Scientist: The target is a bacterial HicB-like antitoxin domain-containing protein, with this sequence: MAAKKIATQRYNIIYRPEPEGGFTVLVPSLPGCITWGKTLPEAKKMAIEAIRLYIETLQEAGEAAPQDAEVLASSVDVPVVSNKNNRKPALSHA

The starting antibody Fv, numbered sequentially along each chain, is: VH: EVQLQESGPGLVKPGGSLSLSCAASGFDFGHYGMSWVRQTPERGLEWVAYISHHGRESYAPSTVKGRFTVSRDNAKNTLYLQMNSLTSEDTAVYYCAASALGLPSGFEYWGQGTLVTVSS VL: DIQMTQSPASLSASVGDRVTITCRASENVRVWLAWYQQKPGKSPKLLVYNARRLAEGVPSRFSGSGSGTDFSLTISSLQPEDFATYYCQHYNTFPYTFGSGTKLEIK

Here is the predicted structure of the unmutated complex.
Amino acid sequence: MAAKKIATQRYNIIYRPEPEGGFTVLVPSLPGCITWGKTLPEAKKMAIEAIRLYIETLQEAGEAAPQDAEVLASSVDVPVVSNKNNRKPALSHA
Amino acid sequence: EVQLQESGPGLVKPGGSLSLSCAASGFDFGHYGMSWVRQTPERGLEWVAYISHHGRESYAPSTVKGRFTVSRDNAKNTLYLQMNSLTSEDTAVYYCAASALGLPSGFEYWGQGTLVTVSS
Amino acid sequence: DIQMTQSPASLSASVGDRVTITCRASENVRVWLAWYQQKPGKSPKLLVYNARRLAEGVPSRFSGSGSGTDFSLTISSLQPEDFATYYCQHYNTFPYTFGSGTKLEIK
Repeated sequence: MAAKKIATQRYNIIYRPEPEGGFTVLVPSLPGCITWGKTLPEAKKMAIEAIRLYIETLQEAGEAAPQDAEVLASSVDVPVVSNKNNRKPALSHA
Repeated sequence: EVQLQESGPGLVKPGGSLSLSCAASGFDFGHYGMSWVRQTPERGLEWVAYISHHGRESYAPSTVKGRFTVSRDNAKNTLYLQMNSLTSEDTAVYYCAASALGLPSGFEYWGQGTLVTVSS
Repeated sequence: DIQMTQSPASLSASVGDRVTITCRASENVRVWLAWYQQKPGKSPKLLVYNARRLAEGVPSRFSGSGSGTDFSLTISSLQPEDFATYYCQHYNTFPYTFGSGTKLEIK
């Protein structure tokens, strides 16, 4: 057997917990590659399989596969004006 | 065994509104992205709405954006389309259609279609 | 928006013929292209997805090929039940768009 060249490529994924249970996995660099799993390990497994097939499908047709970039993820809290459901403001300790 | 059944036909005056529904069975509805596609003999097939499997993302073409709202209720296995500000250009047969998760895959399942007529 | 141009608009052929229908995208859609068959009074039926993969239950006489902007659907040995209108459709980016169709008539 001549070994096929296996190159490990990194793809960033985003897990989204669903209200009905389980996790949707989004792959921002691969549009349309969306998977789901009941648990985080299952969701990751499904994503790996879908990403691999996505890339292989492009390669079979001679199309360039998207490559992922290094990303940094963060969260910000943004104050917004509340409408109709205004609540009594919490007293500040500072 | 897979079934997608759109609500019955509608007749609406220009400027009016109509709601469509699509009842699904025979597959795991909550794991499919859903679309509405309309058709006329003159213009052929036109995609008009998509909603993700759990309803968090939706998209529509500019021809209907702001007028059509797609939604879904996974507990009832039902897809909805709210159509507002209708014109004669919106007269068509409307299909619901399902796409599997994973890779992009086109529309694997289609309903039988329902006629919407916008006429004075 | 990506425009999908199908040719020919109509086609007549005999049982047993090999027929090819083409579809051209105005922009690169890579492999994210499907072919549908629609018979009068019926909804479309998925034949081919991702340019070349047969949908479940589709006879092996159907095949898809191409990538990028140029795609084709081939029926290797035409059968009487294959008269229909055929549509291509891309799903590379929103909005998704369809070709105008190719009507295949059987002699």

All structures and binding outcomes here come from computation, not measurement.

Scientist: How does the first design fare, with heavy-chain H54→V and light-chain R53→S?

Colleague: It is inferior to the starting design by the score. Heavy-chain H54 originally rests against target E18, while light-chain R53 hydrogen-bonds to target T57 and forms a salt bridge with E60. With both replaced, the antibody cannot be placed reliably on the target. Serine lacks arginine's reach and charge, but either replacement could be responsible.

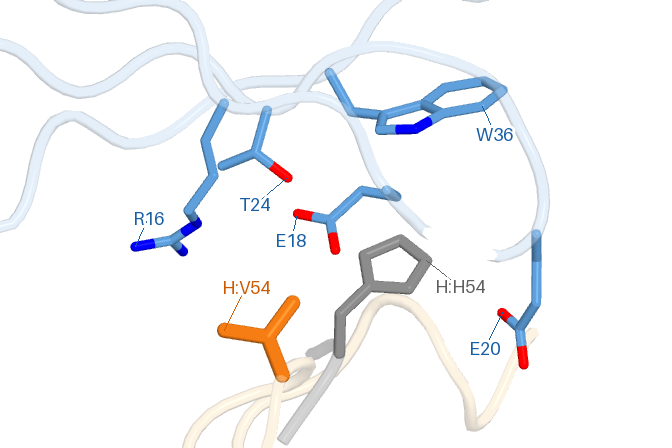
Heavy-chain H54→V near target R16, E18 and T24, with the old side chain gray, the new one orange and target residues blue. In every panel, a dashed line is a polar contact in that particular model; the description keeps to bonds found in a majority of the models.

Scientist: What about heavy-chain L103→M?

Colleague: That is predicted to be neutral, so leucine stays. From CDR-H3, leucine lies against A50, L53 and Y54 on a target helix. Methionine keeps the last two contacts and gives up A50, which suggests this hydrophobic patch tolerates some variation in shape.

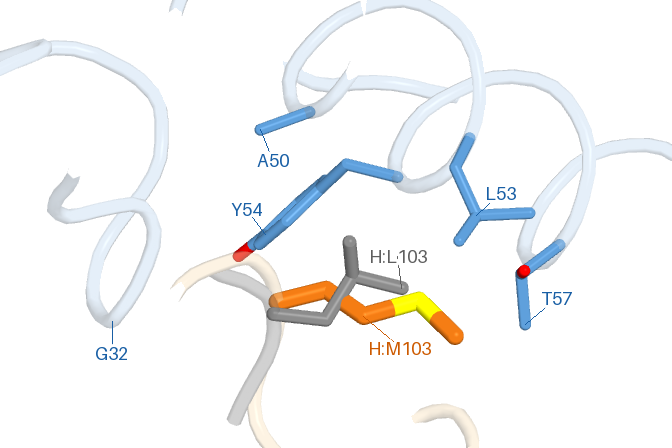
Heavy-chain L103→M with target A50, L53 and Y54.

Scientist: And heavy-chain H54→S alone?

Colleague: It is expected to help, and this becomes the best design so far. Serine trades histidine's contact with target E18 for a hydrogen bond to target R16. Nearby in CDR-H2, heavy-chain R56 gains a hydrogen bond to the backbone of target P17. A small polar residue may let the loop settle more closely against this charged strand.

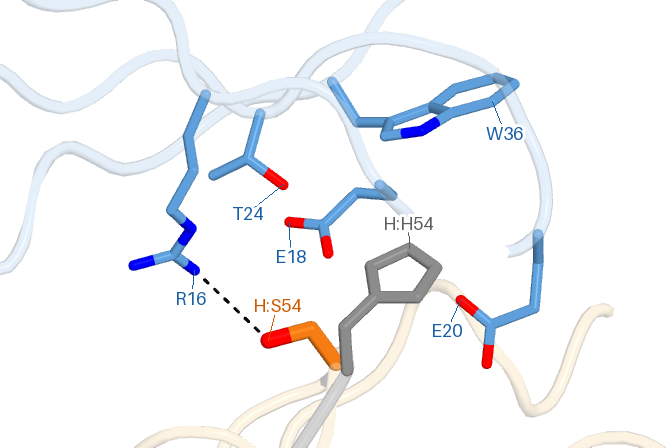
Heavy-chain H54→S beside target R16 and E18.

Scientist: With that serine in place, what does heavy-chain E57→T do?

Colleague: The replacement is predicted to be deleterious. Glutamate forms a salt bridge with target R16, whereas the shorter, uncharged threonine makes no lasting contact. Heavy-chain R56 also loses its backbone hydrogen bond to target P17 and its salt bridge with E18. The glutamate may therefore help position its neighbor too.

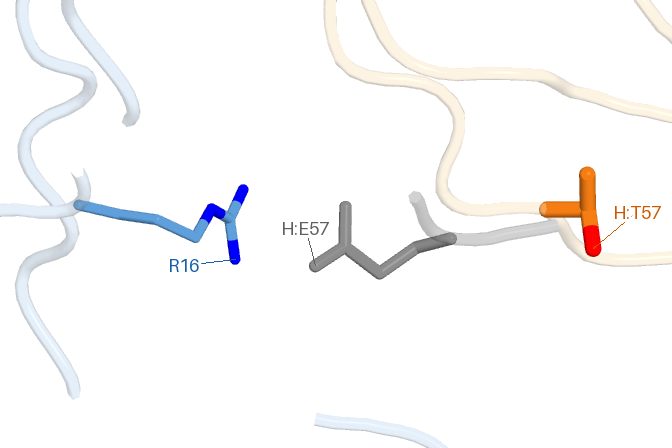
Heavy-chain E57→T with target R16.

Scientist: How about heavy-chain G102→R, in CDR-H3?

Colleague: Arginine there is expected to hurt. Glycine's backbone hydrogen-bonds to the backbone of target I34. Arginine preserves that bond and reaches target A50, but heavy-chain L103 loses its own contact with A50. The added side chain seems to compete for space the loop already uses.

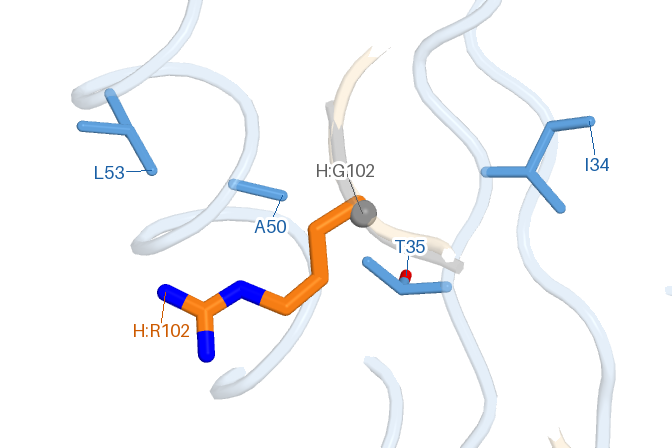
Heavy-chain G102→R among target I34, T35, A50 and L53.

Scientist: What happens when heavy-chain R56→K and L101→F come together?

Colleague: That design is far inferior by the score. In the best design so far, heavy-chain R56 lies along target R16, despite their like charges, and bonds to P17 and E18. Heavy-chain L101 sits against target I34. Afterward, no dependable binding arrangement emerges. Lysine offers fewer hydrogen-bond donors and phenylalanine needs more room, but their effects cannot be separated here.

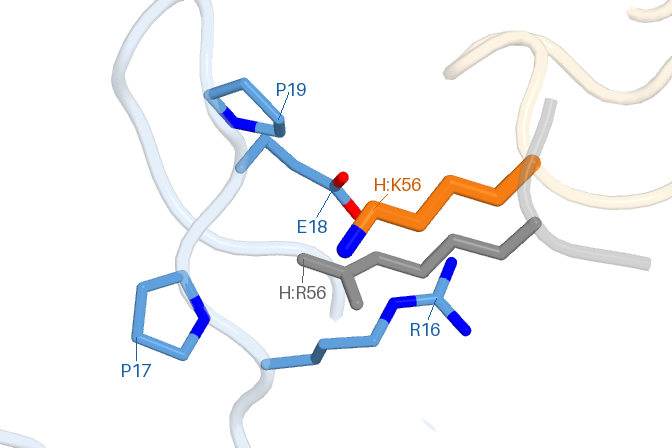
Heavy-chain R56→K beside target R16, P17 and E18.

Scientist: What is the prediction for light-chain W32→I?

Colleague: Strongly deleterious. This CDR-L1 tryptophan rests against target Y54 and L58, and with isoleucine the complex has no well-defined placement. Both residues are hydrophobic, so the broad, flat ring is probably what matters for covering this face of the helix.

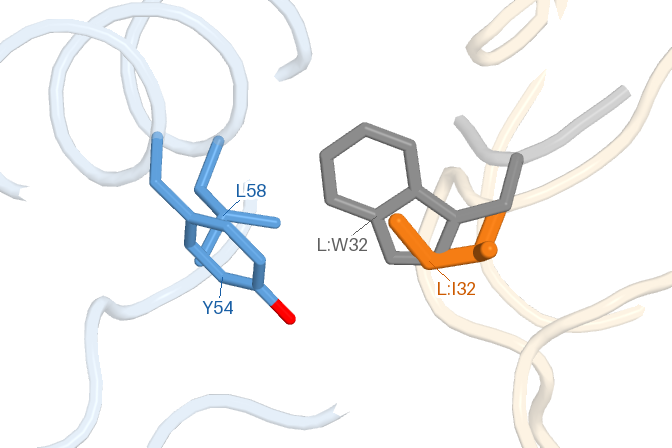
Light-chain W32→I with target Y54 and L58.

Scientist: And light-chain R52→N, in CDR-L2?

Colleague: It is inferior by the score to the best design so far. Arginine hydrogen-bonds to the backbone of target E60 and touches A61. Asparagine holds no consistent contact with the target. It can donate hydrogen bonds too, but is probably too short to deliver one here.

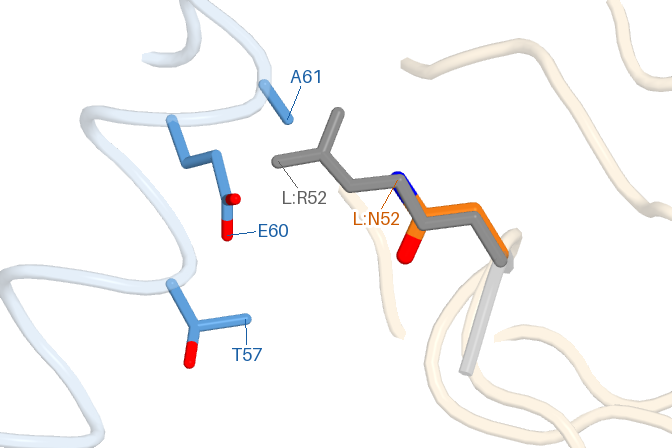
Light-chain R52→N near target T57, E60 and A61.

Scientist: What comes of combining heavy-chain R56→E and G102→I?

Colleague: The pair is expected to hurt, and the antibody shifts on the target. Heavy-chain E56 leaves target R16, P17 and E18 for a salt bridge with K88 and a backbone bond with L91. Heavy-chain I102 lies against target M46, E49 and A50, while the backbone bond to I34 passes to heavy-chain L103.

Heavy-chain H31 and H53 gain hydrogen bonds to target W36 and E18, respectively. However, heavy-chain L101 loses target I34, and heavy-chain L103 loses target A50 and L53. The new contacts apparently do not make up for the old arrangement.

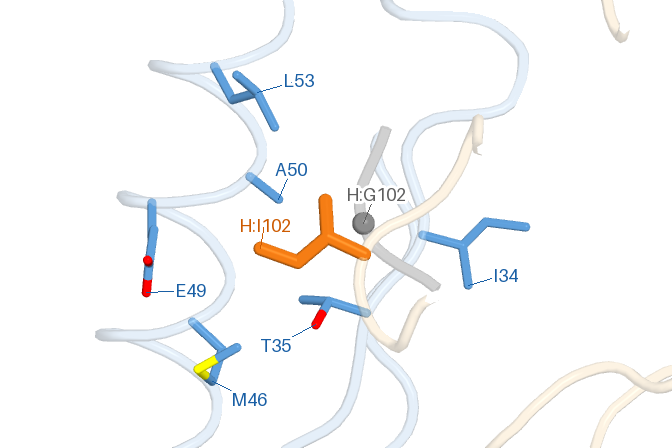
Heavy-chain G102→I with target I34, M46, E49 and A50.

Scientist: What does heavy-chain R56→E do by itself?

Colleague: On its own it is also predicted to be deleterious. Glutamate still touches target R16, but the bonds to target P17 and E18 disappear. Removing the like-charge pairing with R16 looks attractive, yet glutamate cannot donate a hydrogen bond to the backbone or pair with another acid. Those interactions seem to outweigh the repulsion.

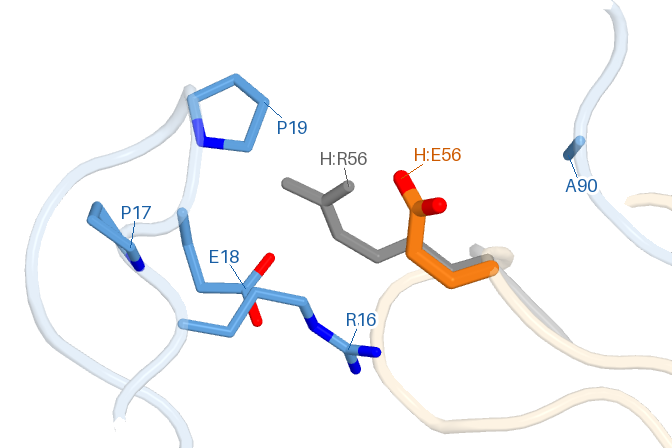
Heavy-chain R56→E beside target R16, P17 and E18.

Scientist: How do light-chain R52→T and R53→F fare together?

Colleague: By the score, this design is inferior. Threonine loses arginine's contacts with the target E60 backbone and A61. Phenylalanine gives up the salt bridge to target E60 and only grazes T57. That leaves this acidic end of the helix without either arginine, a plausible cost, though each replacement's share is unknown.

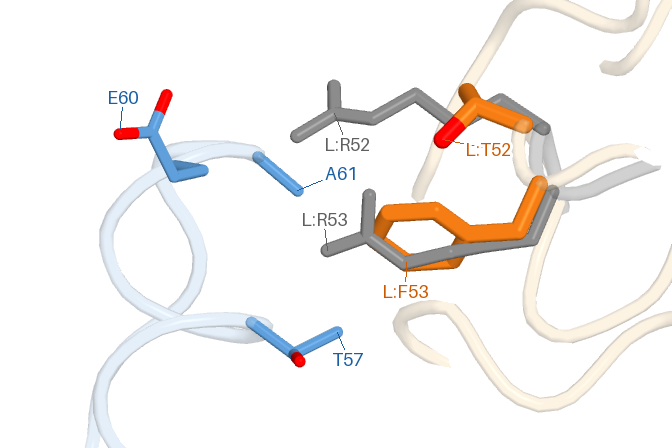
Light-chain R52→T and R53→F with target T57, E60 and A61.

Scientist: What about light-chain V31→I?

Colleague: It is expected to hurt badly. Valine, in CDR-L1, makes only glancing contact with target T57, L58, A61 and E63, yet isoleucine leaves no trustworthy model of the complex. Those light contacts do not explain so large an effect. Perhaps there is no room for one more carbon.

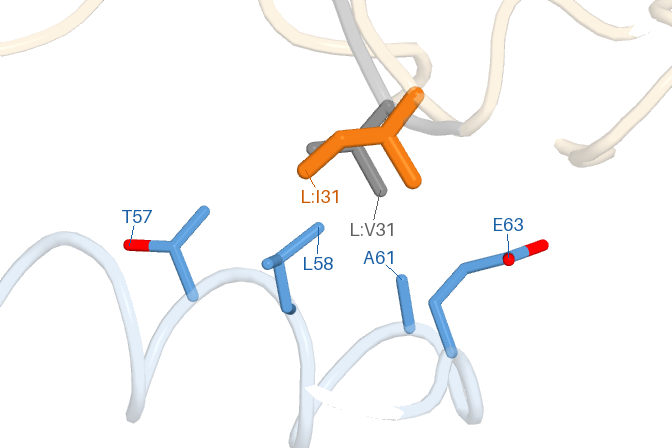
Light-chain V31→I among target T57, L58, A61 and E63.

Scientist: And heavy-chain G33→R, in CDR-H1?

Colleague: This replacement is predicted to be beneficial and joins heavy-chain S54 in the best design so far. Glycine has no regular contact with the target here, whereas arginine hydrogen-bonds to the backbone of target G32. Its length probably lets it span a gap and add an anchor on that loop.

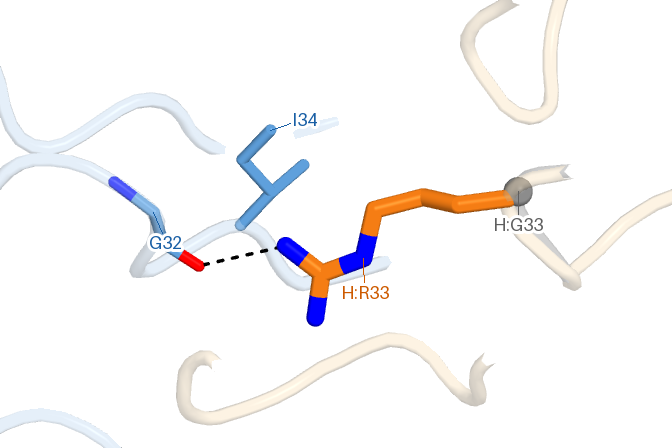
Heavy-chain G33→R near target G32 and I34.

Scientist: From there, what do heavy-chain L101→S and light-chain R53→Y do?

Colleague: Together they are predicted to be strongly deleterious. Heavy-chain L101 covers target I34 and T35, while serine merely brushes I34. Light-chain R53 is only just in contact with target E60 at this stage, and tyrosine hydrogen-bonds to it. Light-chain V31 also gains contact with target L58, and light-chain R30 loses target E63. Lost hydrophobic cover on the strand is a likely cost, but neither replacement is tested alone.

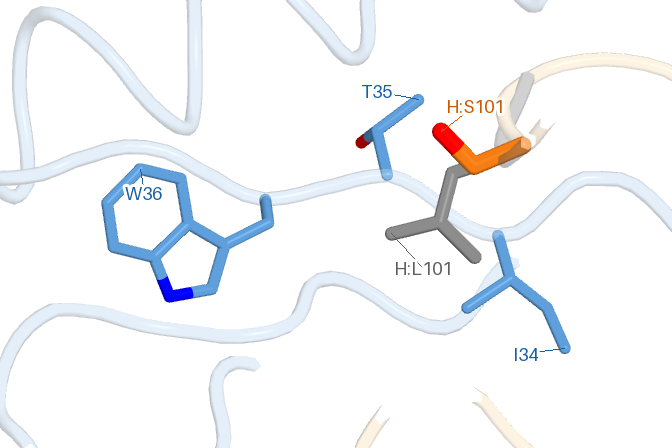
Heavy-chain L101→S with target I34, T35 and W36.

Scientist: How does the design with heavy-chain S99→T and L103→P compare?

Colleague: It is superior by the score, so both replacements are carried forward. Neither serine nor threonine at heavy-chain 99 keeps contact with the target. Proline meets target A50, L53 and Y54 just as leucine does, and light-chain R52 regains its hydrogen bond to the target E60 backbone. The contacts say little about the gain. Proline might stiffen CDR-H3 in a useful shape, but threonine could contribute too.

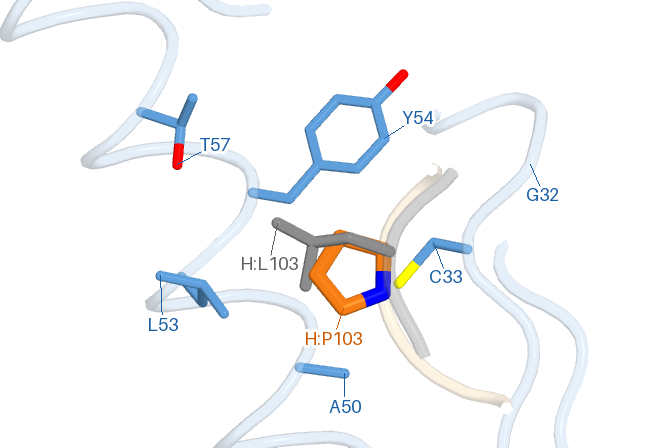
Heavy-chain L103→P with target A50, L53 and Y54.

Scientist: What about light-chain R52→Y?

Colleague: By the score it is about level with the best design so far, and arginine stays. Tyrosine replaces the bond to the target E60 backbone with its own hydrogen bond to E60, and lies against T57 and E60. Since the shorter asparagine and threonine lose contact, reach and hydrogen bonding may matter more here than positive charge.

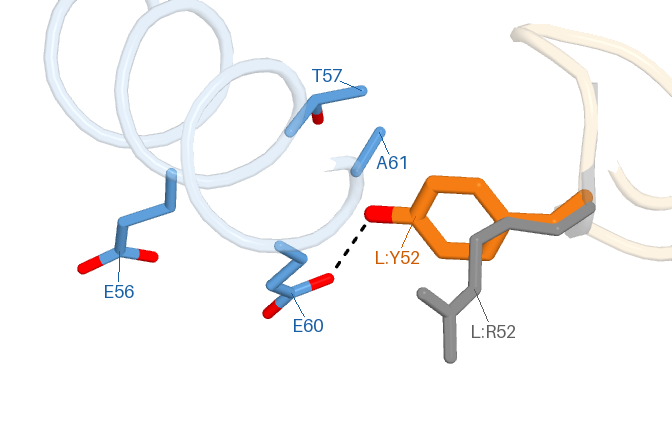
Light-chain R52→Y beside target T57, E60 and A61.

Scientist: And heavy-chain G102→K?

Colleague: Lysine is expected to hurt severely. It forms a salt bridge with target E49, but the backbone hydrogen bond to target I34 is lost. Every design with a larger residue here fares worse, suggesting that glycine's size or flexibility lets the loop fit against the target strand.

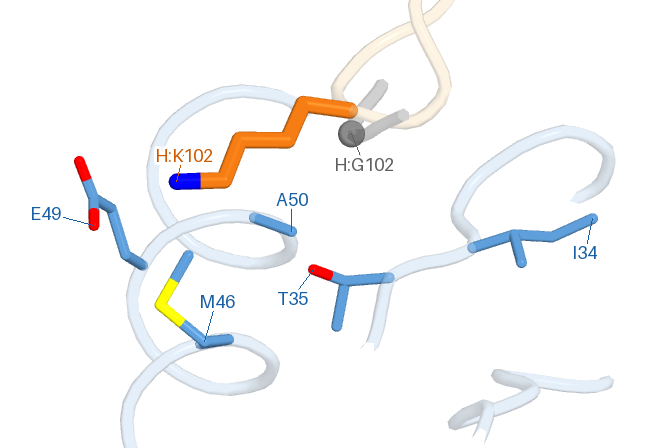
Heavy-chain G102→K with target I34, E49 and A50.

Scientist: Which design is best overall?

Colleague: The one with heavy-chain G33→R, H54→S, S99→T and L103→P, and an unchanged light chain. It is far superior to the start by the score, and its interface is predicted with confidence. Its sequence is: VH: EVQLQESGPGLVKPGGSLSLSCAASGFDFGHYRMSWVRQTPERGLEWVAYISHSGRESYAPSTVKGRFTVSRDNAKNTLYLQMNSLTSEDTAVYYCAATALGPPSGFEYWGQGTLVTVSS VL: DIQMTQSPASLSASVGDRVTITCRASENVRVWLAWYQQKPGKSPKLLVYNARRLAEGVPSRFSGSGSGTDFSLTISSLQPEDFATYYCQHYNTFPYTFGSGTKLEIK

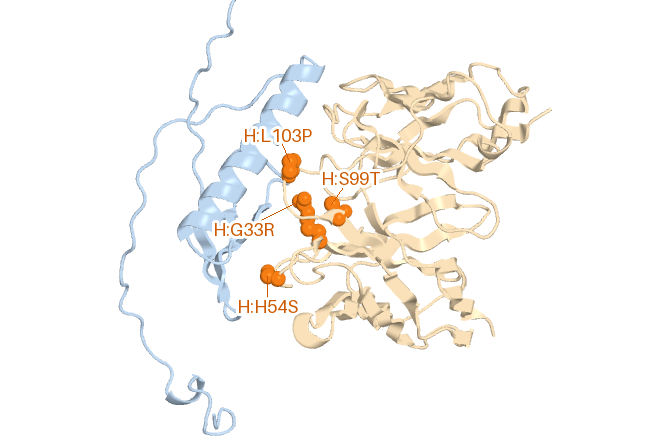
The final complex, with the target pale blue, the antibody pale orange and the side chains that differ from the start as orange spheres.

Scientist: What does this target want from a binder?

Colleague: The predictions favor hydrophobic contact in the middle and polar anchors around it. Heavy-chain L101 covers target I34 and T35, and glycine at heavy-chain 102 pairs with the I34 backbone. Heavy-chain 103 suits a nonpolar residue against target A50, L53 and Y54. Light-chain W32 supplies a broad ring for target Y54 and L58, with the compact light-chain V31 beside it.

On the charged strand, they favor a small polar residue at heavy-chain 54, arginine at heavy-chain 56 for target P17 and E18, and glutamate at heavy-chain 57 for target R16. Heavy-chain R33 adds a bond to the target G32 backbone. Near target T57 and E60, long hydrogen-bond donors are preferred: arginine or tyrosine at light-chain 52, with arginine retained at light-chain 53.

They disfavor enlarging heavy-chain G102 or light-chain V31, removing the ring of light-chain W32, shortening light-chain R52, and undoing the charge pairs of CDR-H2. A new salt bridge is not expected to help if it costs the backbone bonds and close fit already in place.